# Designing a minibinder for a Methanosarcina PKD domain-containing protein

Our target is a PKD domain-containing protein from Methanosarcina.

Target sequence: MIKNAAGSNTKTIKNYITVNAAPTKPVAAFSAKPASGKVPLKVQFTDKSTGSPISWKWSFGDGRYSTVKNPAHTYSKAGKYTVSLTVKNAKGSNTKTMAGYITVSKK

Starting minibinder: SFPEENYKNFSAEQLRAFFRIRREDYANGEIFRDAEDFYRFLLKLRDHVRENIPRSESEELLREIDETLRELAEEIRRERAQ

Predicted complex (target, then binder):
């Protein structure tokens, strides 16, 4: 019963998912909306990572950082910004880097 | 400050892993500005664990957090005495 429920229809029932199978390290993934615009540009980043991460570290490419899972960040200067997300769980970490992901233009 | 929203639905196992990850971050000079910053984070984490995780599942984690808080308190006291 429990393994069947964890395996087929109940991915959201965390208490019944076997914890004896060691999870793998997470796989970092994210999206941004909008990815371009004029200064000042407020961007909503959304975590799309798999592997049940429990730690998020964002680099926005402008020297600023966040540990929020789904941060909003405002770019105050024109430029192209490389964004990275590092996620961790008990088994390891993974980083996704998107070079020049955000394009911010002058007004 | 560190958003409670990231961990509010974590299991006891996930909270234990999260605590250990943040302790390693502190040891490596990452995320936290100083011992007092990490101390304040741990107070919030401890309150969350006490309020949301059954004692039978959290007793060991709470002991680890409390030990770390004691070590930080000594570090903060020494820093202020300088």
């Amino acid at each position: 019963m429990i393994k069947n429920a964890a395996g087929s229809n109940t991915k959201t029932i965390k208490n019944y998912i076997t914890v004896n199978a060691a999870p793998t390290k997470p796989v970092a993934a994210f999206s941004a909306k909008p990815a371009s615009g004029k200064v000042p540009l407020k961007v909503q980043f959304t975590d799309k990572s798999t592997g049940s991460p429990i730690s998020w570290k964002w680099s926005f490419g402008d020297g600023r950082y966040s540990t929020v899972k789904n941060p909003a960040h405002t770019y105050s200067k024109a430029g192209k910004y490389t964004v990275s997300l590092t996620v961790k769980n008990a088994k390891g970490s993974n980083t996704k880097t998107m070079a020049g992901y955000i394009t911010v233009s002058k007004k | 400050s560190f958003p409670e929203e990231n961990y509010k639905n974590f299991s006891a196992e996930q909270l234990r892993a999260f605590f250990r990850i943040r302790r390693e971050d502190y040891a490596n000079g990452e995320i936290f500005r100083d011992a007092e910053d990490f101390y304040r984070f741990l107070l919030k984490l401890r309150d969350h664990v006490r309020e949301n995780i059954p004692r039978s599942e959290s007793e060991e984690l709470l002991r680890e957090i409390d030990e770390t808080l004691r070590e930080l308190a000594e570090e903060i006291r020494r820093e202020r005495a300088q």

Every structure and outcome here is a computational prediction, and none comes from an assay.

## 1. F2->Y, A17->S, F18->W and D25->G

We begin with four binder edits. F2, in the opening loop, rests on target T67. In the first helix, A17 touches target A90, F18 lies against target I54, and D25 forms salt bridges with target K57 and K88.

Predicted affinity falls sharply, and the variant has no reliable placement on the target. Glycine removes a charge and tends to loosen helices, while tryptophan may crowd its neighbors, but we cannot separate these effects. The starting design remains the current lead.

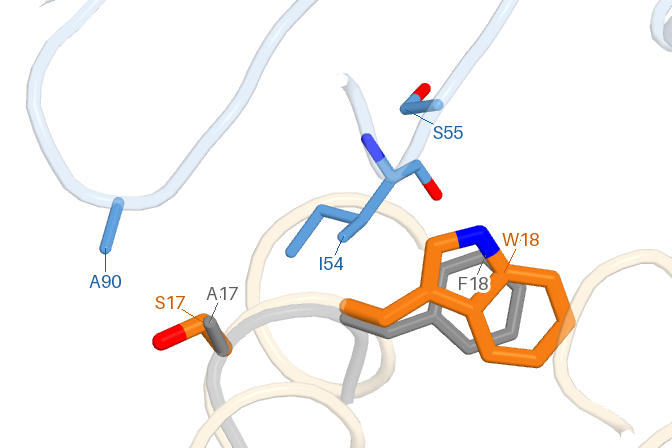
Binder edits F18->W and A17->S near target I54, S55 and A90, with old side chains gray, new ones orange and target residues blue, as in every close-up. Only one of the repeated predictions is pictured each time, with dashes for its possible hydrogen bonds; the text goes by what most predictions agree on, which may be fewer bonds.

## 2. E13->S and D25->G

Both edits sit in the binder's first helix. E13 has no lasting contact with the target, while D25 pairs with target K57 and K88.

This variant ranks far lower, with no trustworthy binding mode. Losing the carboxylate that faces the lysines is the likelier cause, although both replacements could also weaken the helix.

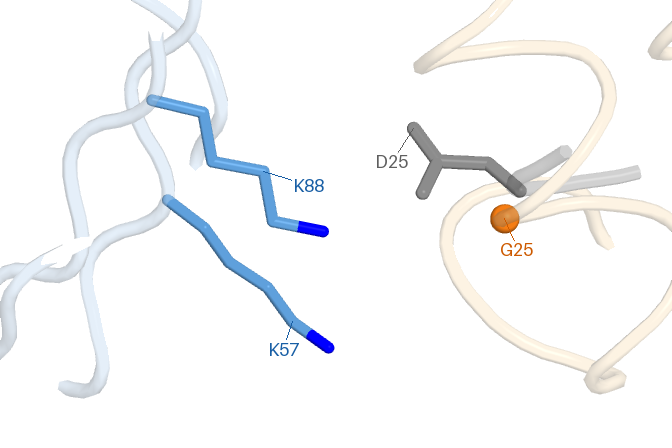
Binder edit D25->G beside target K57 and K88.

## 3. P3->Y, F18->L, R22->H and D25->S

Binder P3 sits against target V68, and F18 against target I54. Binder R22 hydrogen-bonds to target S55, and D25 meets the same lysines as before.

Together, the edits are expected to hurt badly, and no convincing complex emerges. Notice that every variant so far removes the charge at binder position 25. That is suggestive, but other edits always accompany it.

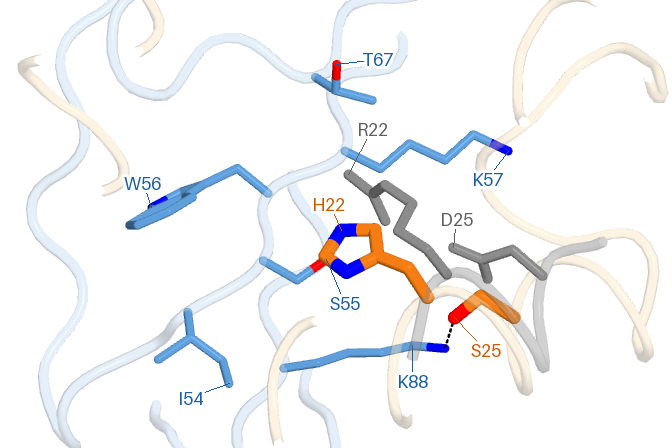
Binder edits R22->H and D25->S near target S55, K57, T67 and K88.

## 4. Q14->I and I31->N

Binder Q14 leans on target I54. Binder I31, in the loop after the first helix, nestles against target K57 and T67.

Predicted affinity is much lower, and the binder's position becomes uncertain. Asparagine may be a poor partner for lysine's carbon chain and threonine's methyl group, or the branched isoleucine may fit awkwardly at position 14.

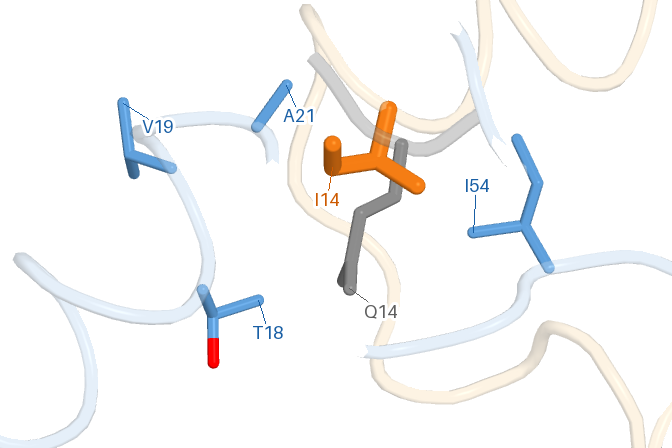
Binder edit Q14->I with target T18, V19, A21 and I54.

## 5. F2->H and N6->D

Back in the binder's opening loop, F2 touches target T67. Binder N6 lies against target W56 and V68 and hydrogen-bonds to the backbone of target T67 and K69.

The pair is predicted to boost binding, and this variant becomes the current lead. Yet binder H2 only grazes target T67, and binder D6 keeps just its contact with target W56. The contacts do not explain the gain.

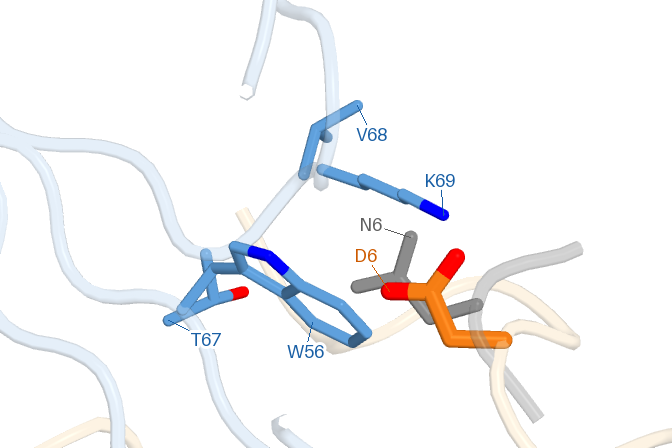
Binder edit N6->D among target W56, T67, V68 and K69.

## 6. D34->S and T68->V

Binder D34 lies in a loop and binder T68 in the third helix. Neither consistently touches the target.

Predicted affinity is essentially unchanged. The new side chains also stay clear of the target, which probably accounts for that, and we keep the current lead.

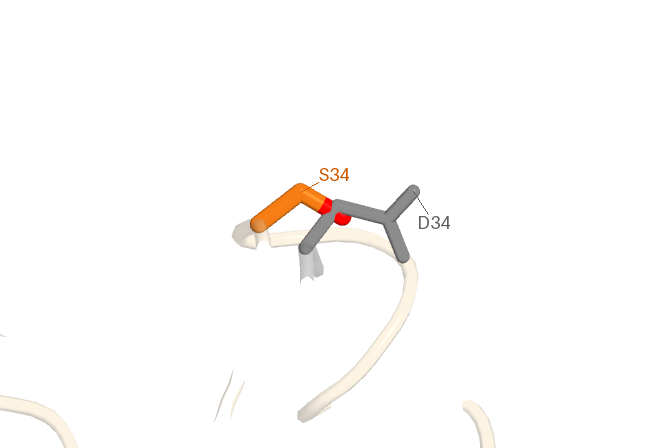
Binder edit D34->S, with no target residue near enough to draw.

## 7. F18->M and E30->I

Here binder F18 contacts target I54, and the binder's loop residue E30 forms a salt bridge with target K57.

The variant ranks far below the current lead and finds no dependable pose. Methionine lacks the rigid ring, and isoleucine cannot pair with a charge, so either edit could contribute.

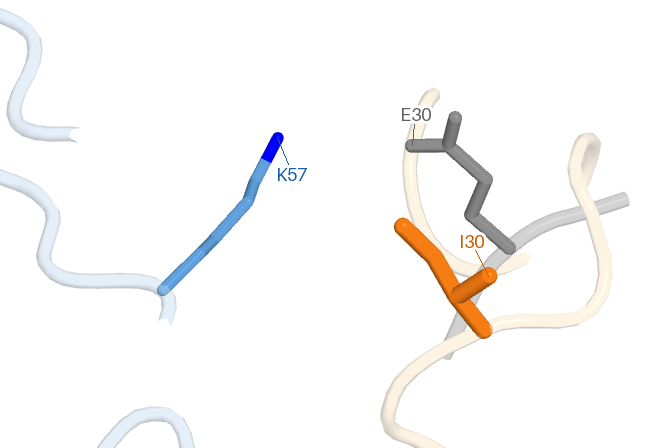
Binder edit E30->I beside target K57.

## 8. E30->R and I31->F

These binder neighbors both meet target K57, E30 through its charge and I31 through packing that extends to target T67.

The edits are predicted to diminish binding greatly, leaving the docking unresolved. Arginine would bring positive charge toward a lysine, and phenylalanine may be too bulky for the space isoleucine fills.

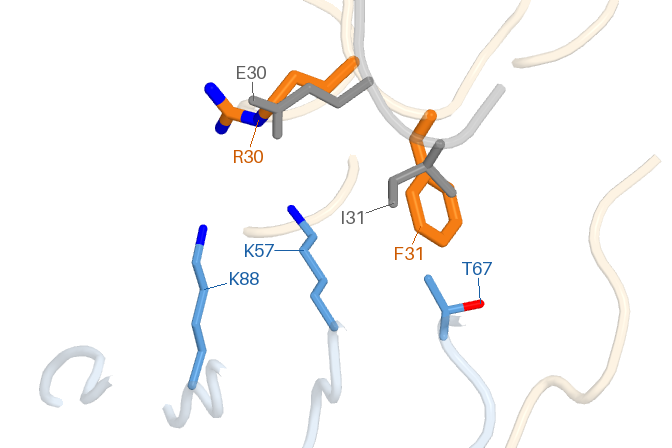
Binder edits I31->F and E30->R near target K57, T67 and K88.

## 9. D6->N, F41->M, E51->K and E75->L

Binder D6 rests on target W56. Binder F41 and E51, in the second helix, and E75, in the third, make no regular contact with the target.

Predicted affinity rises, and all four edits pass into the current lead. Binder N6 stays on target W56 and recovers its hydrogen bonds to the backbone of target T67 and K69, while the other three remain outside the interface. Unlike aspartate, asparagine can donate hydrogen bonds, which may help. But variant 5 improved while losing those bonds, so we cannot credit this edit alone.

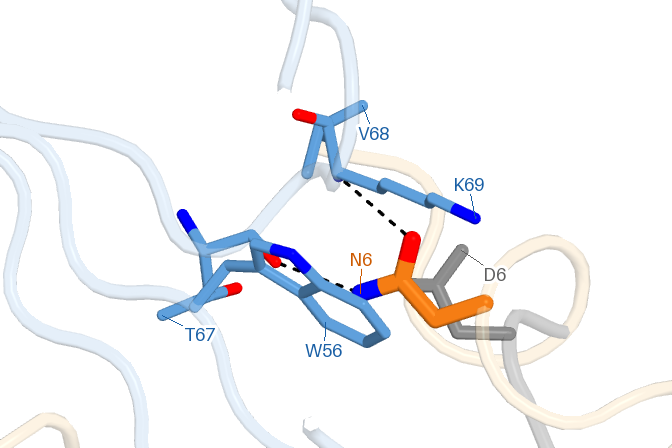
Binder edit D6->N among target W56, T67, V68 and K69.

## 10. H2->V, N6->W, F18->W and E30->L

Binder H2 now has no persistent target contact, while N6 engages target W56 and the backbone of T67 and K69. Binder F18 touches target I54, and E30 pairs with target K57.

This combination ranks much lower, and we have no credible complex to inspect. Tryptophan is unlikely to reproduce asparagine's compact hydrogen bonding, though the other edits may matter as much.

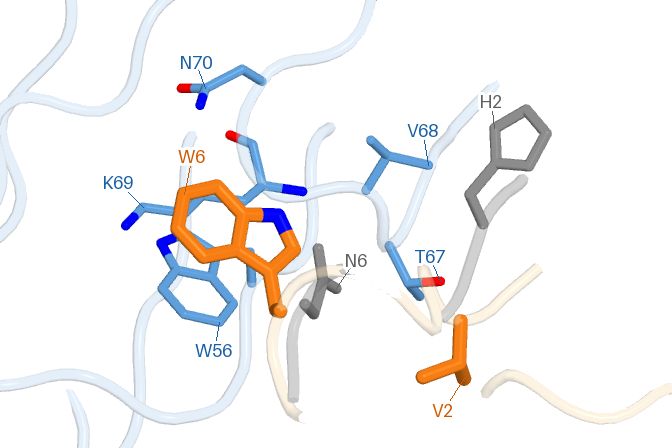
Binder edits N6->W and H2->V, overlaid on the earlier design's pose, near target W56, T67, V68, K69 and N70.

## 11. F18->Y and I31->W

Both binder side chains grow: F18, which touches target I54, and I31, which touches target K57 and T67.

Predicted affinity drops steeply. Binder Y18 still meets target I54, and W31 spreads across target K57, Y65, S66 and T67. Meanwhile, binder R22 loses its hydrogen bond to target S55, and E30 its salt bridge with target K57. The added bulk may disturb the surrounding fit, so touching more of the target need not help.

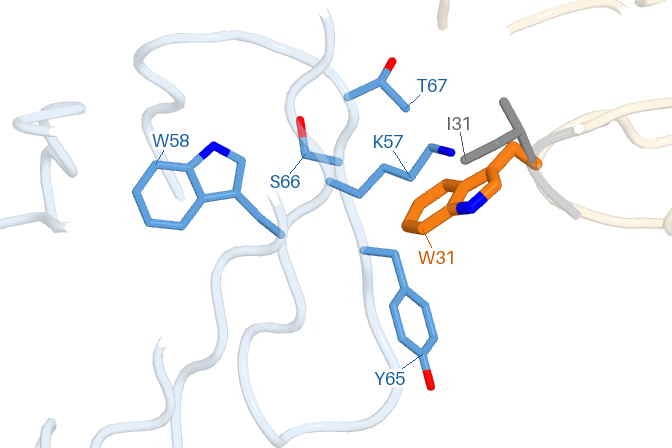
Binder edit I31->W with target K57, W58, Y65, S66 and T67.

## 12. K44->N and V49->I

Binder K44 and V49 belong to the second helix, and neither has a stable target contact.

The variant ranks about level with the current lead, which stays. Both new residues remain off the interface. Binder S1 gains a backbone hydrogen bond to target T67, with no evident benefit.

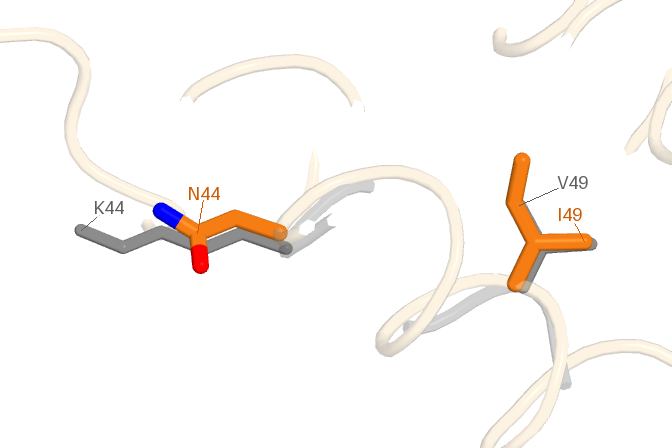
Binder edits K44->N and V49->I, with no target residue close enough to show.

## 13. F10->H and R22->S

Binder F10, just before the first helix, covers target I54 and W56. Binder R22 hydrogen-bonds to target S55.

These edits are expected to hurt considerably. The binder shifts: its H10 reaches only target I54, and its S22 makes no lasting contact. The salt bridge from binder E30 to target K57 disappears, though binder S1 gains its bond to target T67. A smaller, more polar ring plausibly covers this hydrophobic patch less well.

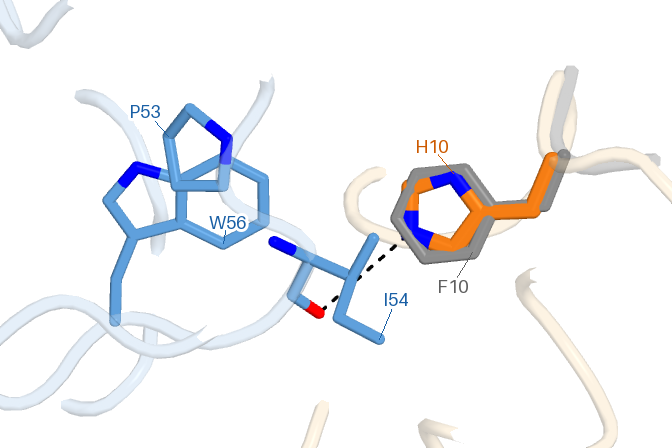
Binder edit F10->H near target P53, I54 and W56, with the old binder overlaid on the new pose.

## 14. R22->L and V49->I

Again we have binder R22, bonded to target S55, and V49, away from the interface.

Predicted affinity is higher, making this the current lead. Neither new side chain steadily touches the target. Binder S1 forms its backbone bond to target T67 and H2 settles against that residue, while binder E30 loses its salt bridge with target K57.

Since V49->I appeared in the neutral variant 12, R22->L is the likelier contributor. Leucine favors helices and removes positive charge near the target's lysines, which may be useful. We also learn that the lost polar contacts are dispensable here, so their loss alone may not explain variants 11 and 13.

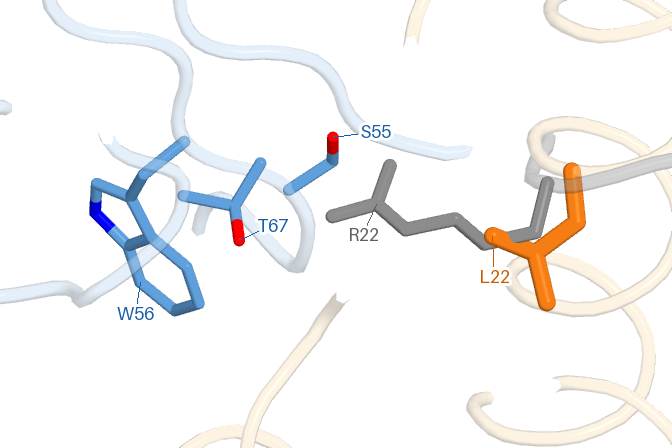
Binder edit R22->L near target S55, W56 and T67.

## 15. H2->Q and I21->D

Binder H2 rests on target T67. Binder I21, in the first helix, fits among target I54, S55, K88 and N89.

The pair is predicted to diminish binding severely, and no well-defined pose remains. Even with a lysine nearby, burying aspartate where isoleucine sat is probably costly.

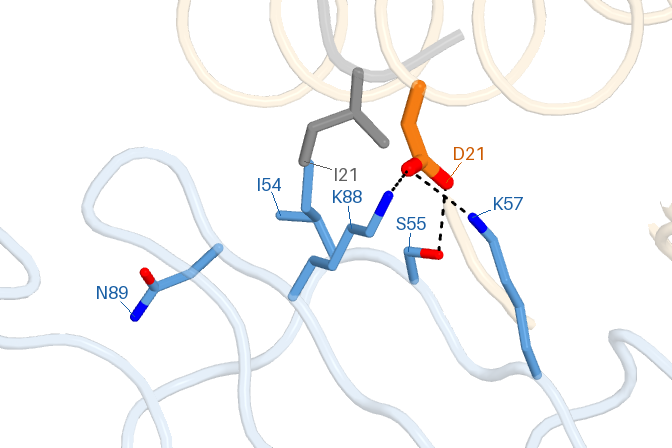
Binder edit I21->D among target I54, S55, K57, K88 and N89.

## 16. I21->V and E30->L

Binder I21 occupies that same site, and E30 by now only brushes target K88.

Predicted affinity falls a long way. Binder V21 keeps target I54 and K88 but loses S55 and N89, and binder L30 holds no contact. Binder F18 regains target I54 and D25 regains target K57, without making up the difference. Valine may underfill the site, though the lost negative charge could matter too.

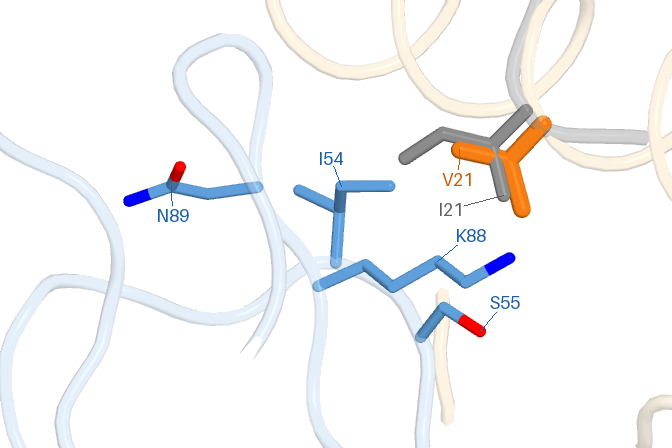
Binder edit I21->V among target I54, S55, K88 and N89.

## 17. F10->L and D25->E

Binder F10 spans target I54 and W56, and D25 forms a salt bridge with target K88.

This variant ranks far lower, with no secure placement on the target. Both edits look conservative, but leucine gives up the flat aromatic face and glutamate moves the charge outward. Shape and reach may therefore matter as much as chemical class.

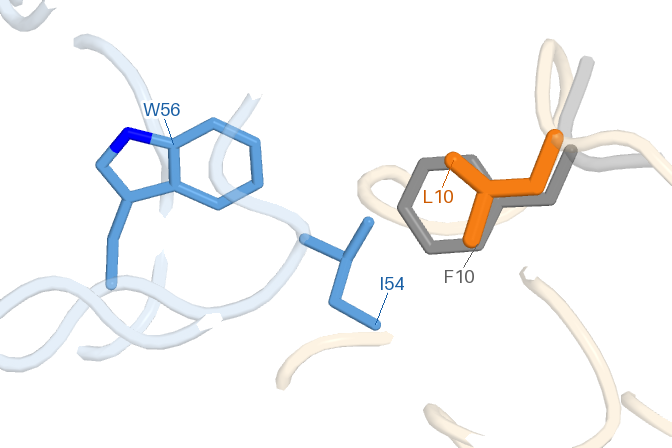
Binder edit F10->L beside target I54 and W56.

## What the target wants from a binder

The best design is variant 14: SHPEENYKNFSAEQLRAFFRILREDYANGEIFRDAEDFYRMLLKLRDHIRKNIPRSESEELLREIDETLRELAELIRRERAQ

It carries F2->H, R22->L, F41->M, V49->I, E51->K and E75->L, with N6 restored. It ranks far higher than the start, and its interface is predicted with confidence.

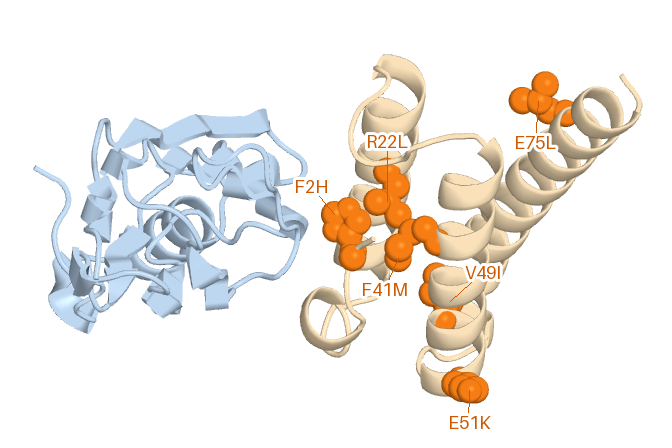
The final complex, with the target pale blue, the binder pale orange and side chains that differ from the start as orange spheres.

The predictions favor hydrophobic cover for the target's strand residues I54 and W56. That means phenylalanine at binder position 10 and isoleucine at 21, supported by binder Q14 on target I54 and A17 on target A90. Near the target's lysines, they favor a short acid, binder D25, facing K88, and a medium-sized hydrophobe, binder I31, against K57 and T67.

Along the target loop from T67 to K69, they favor binder S1, H2 and P3 lying close and N6 bonding to the backbone, though aspartate is also tolerated there. Binder position 22 can be leucine and needs no hydrogen bond.

They argue against shrinking or charging binder I21, enlarging I31 or making it polar, and replacing F10 or D25. Every variant altering binder F18 or E30 also ranks much lower, although neither holds a firm contact in the final model. Because the edits always come in groups, each of these preferences remains an inference.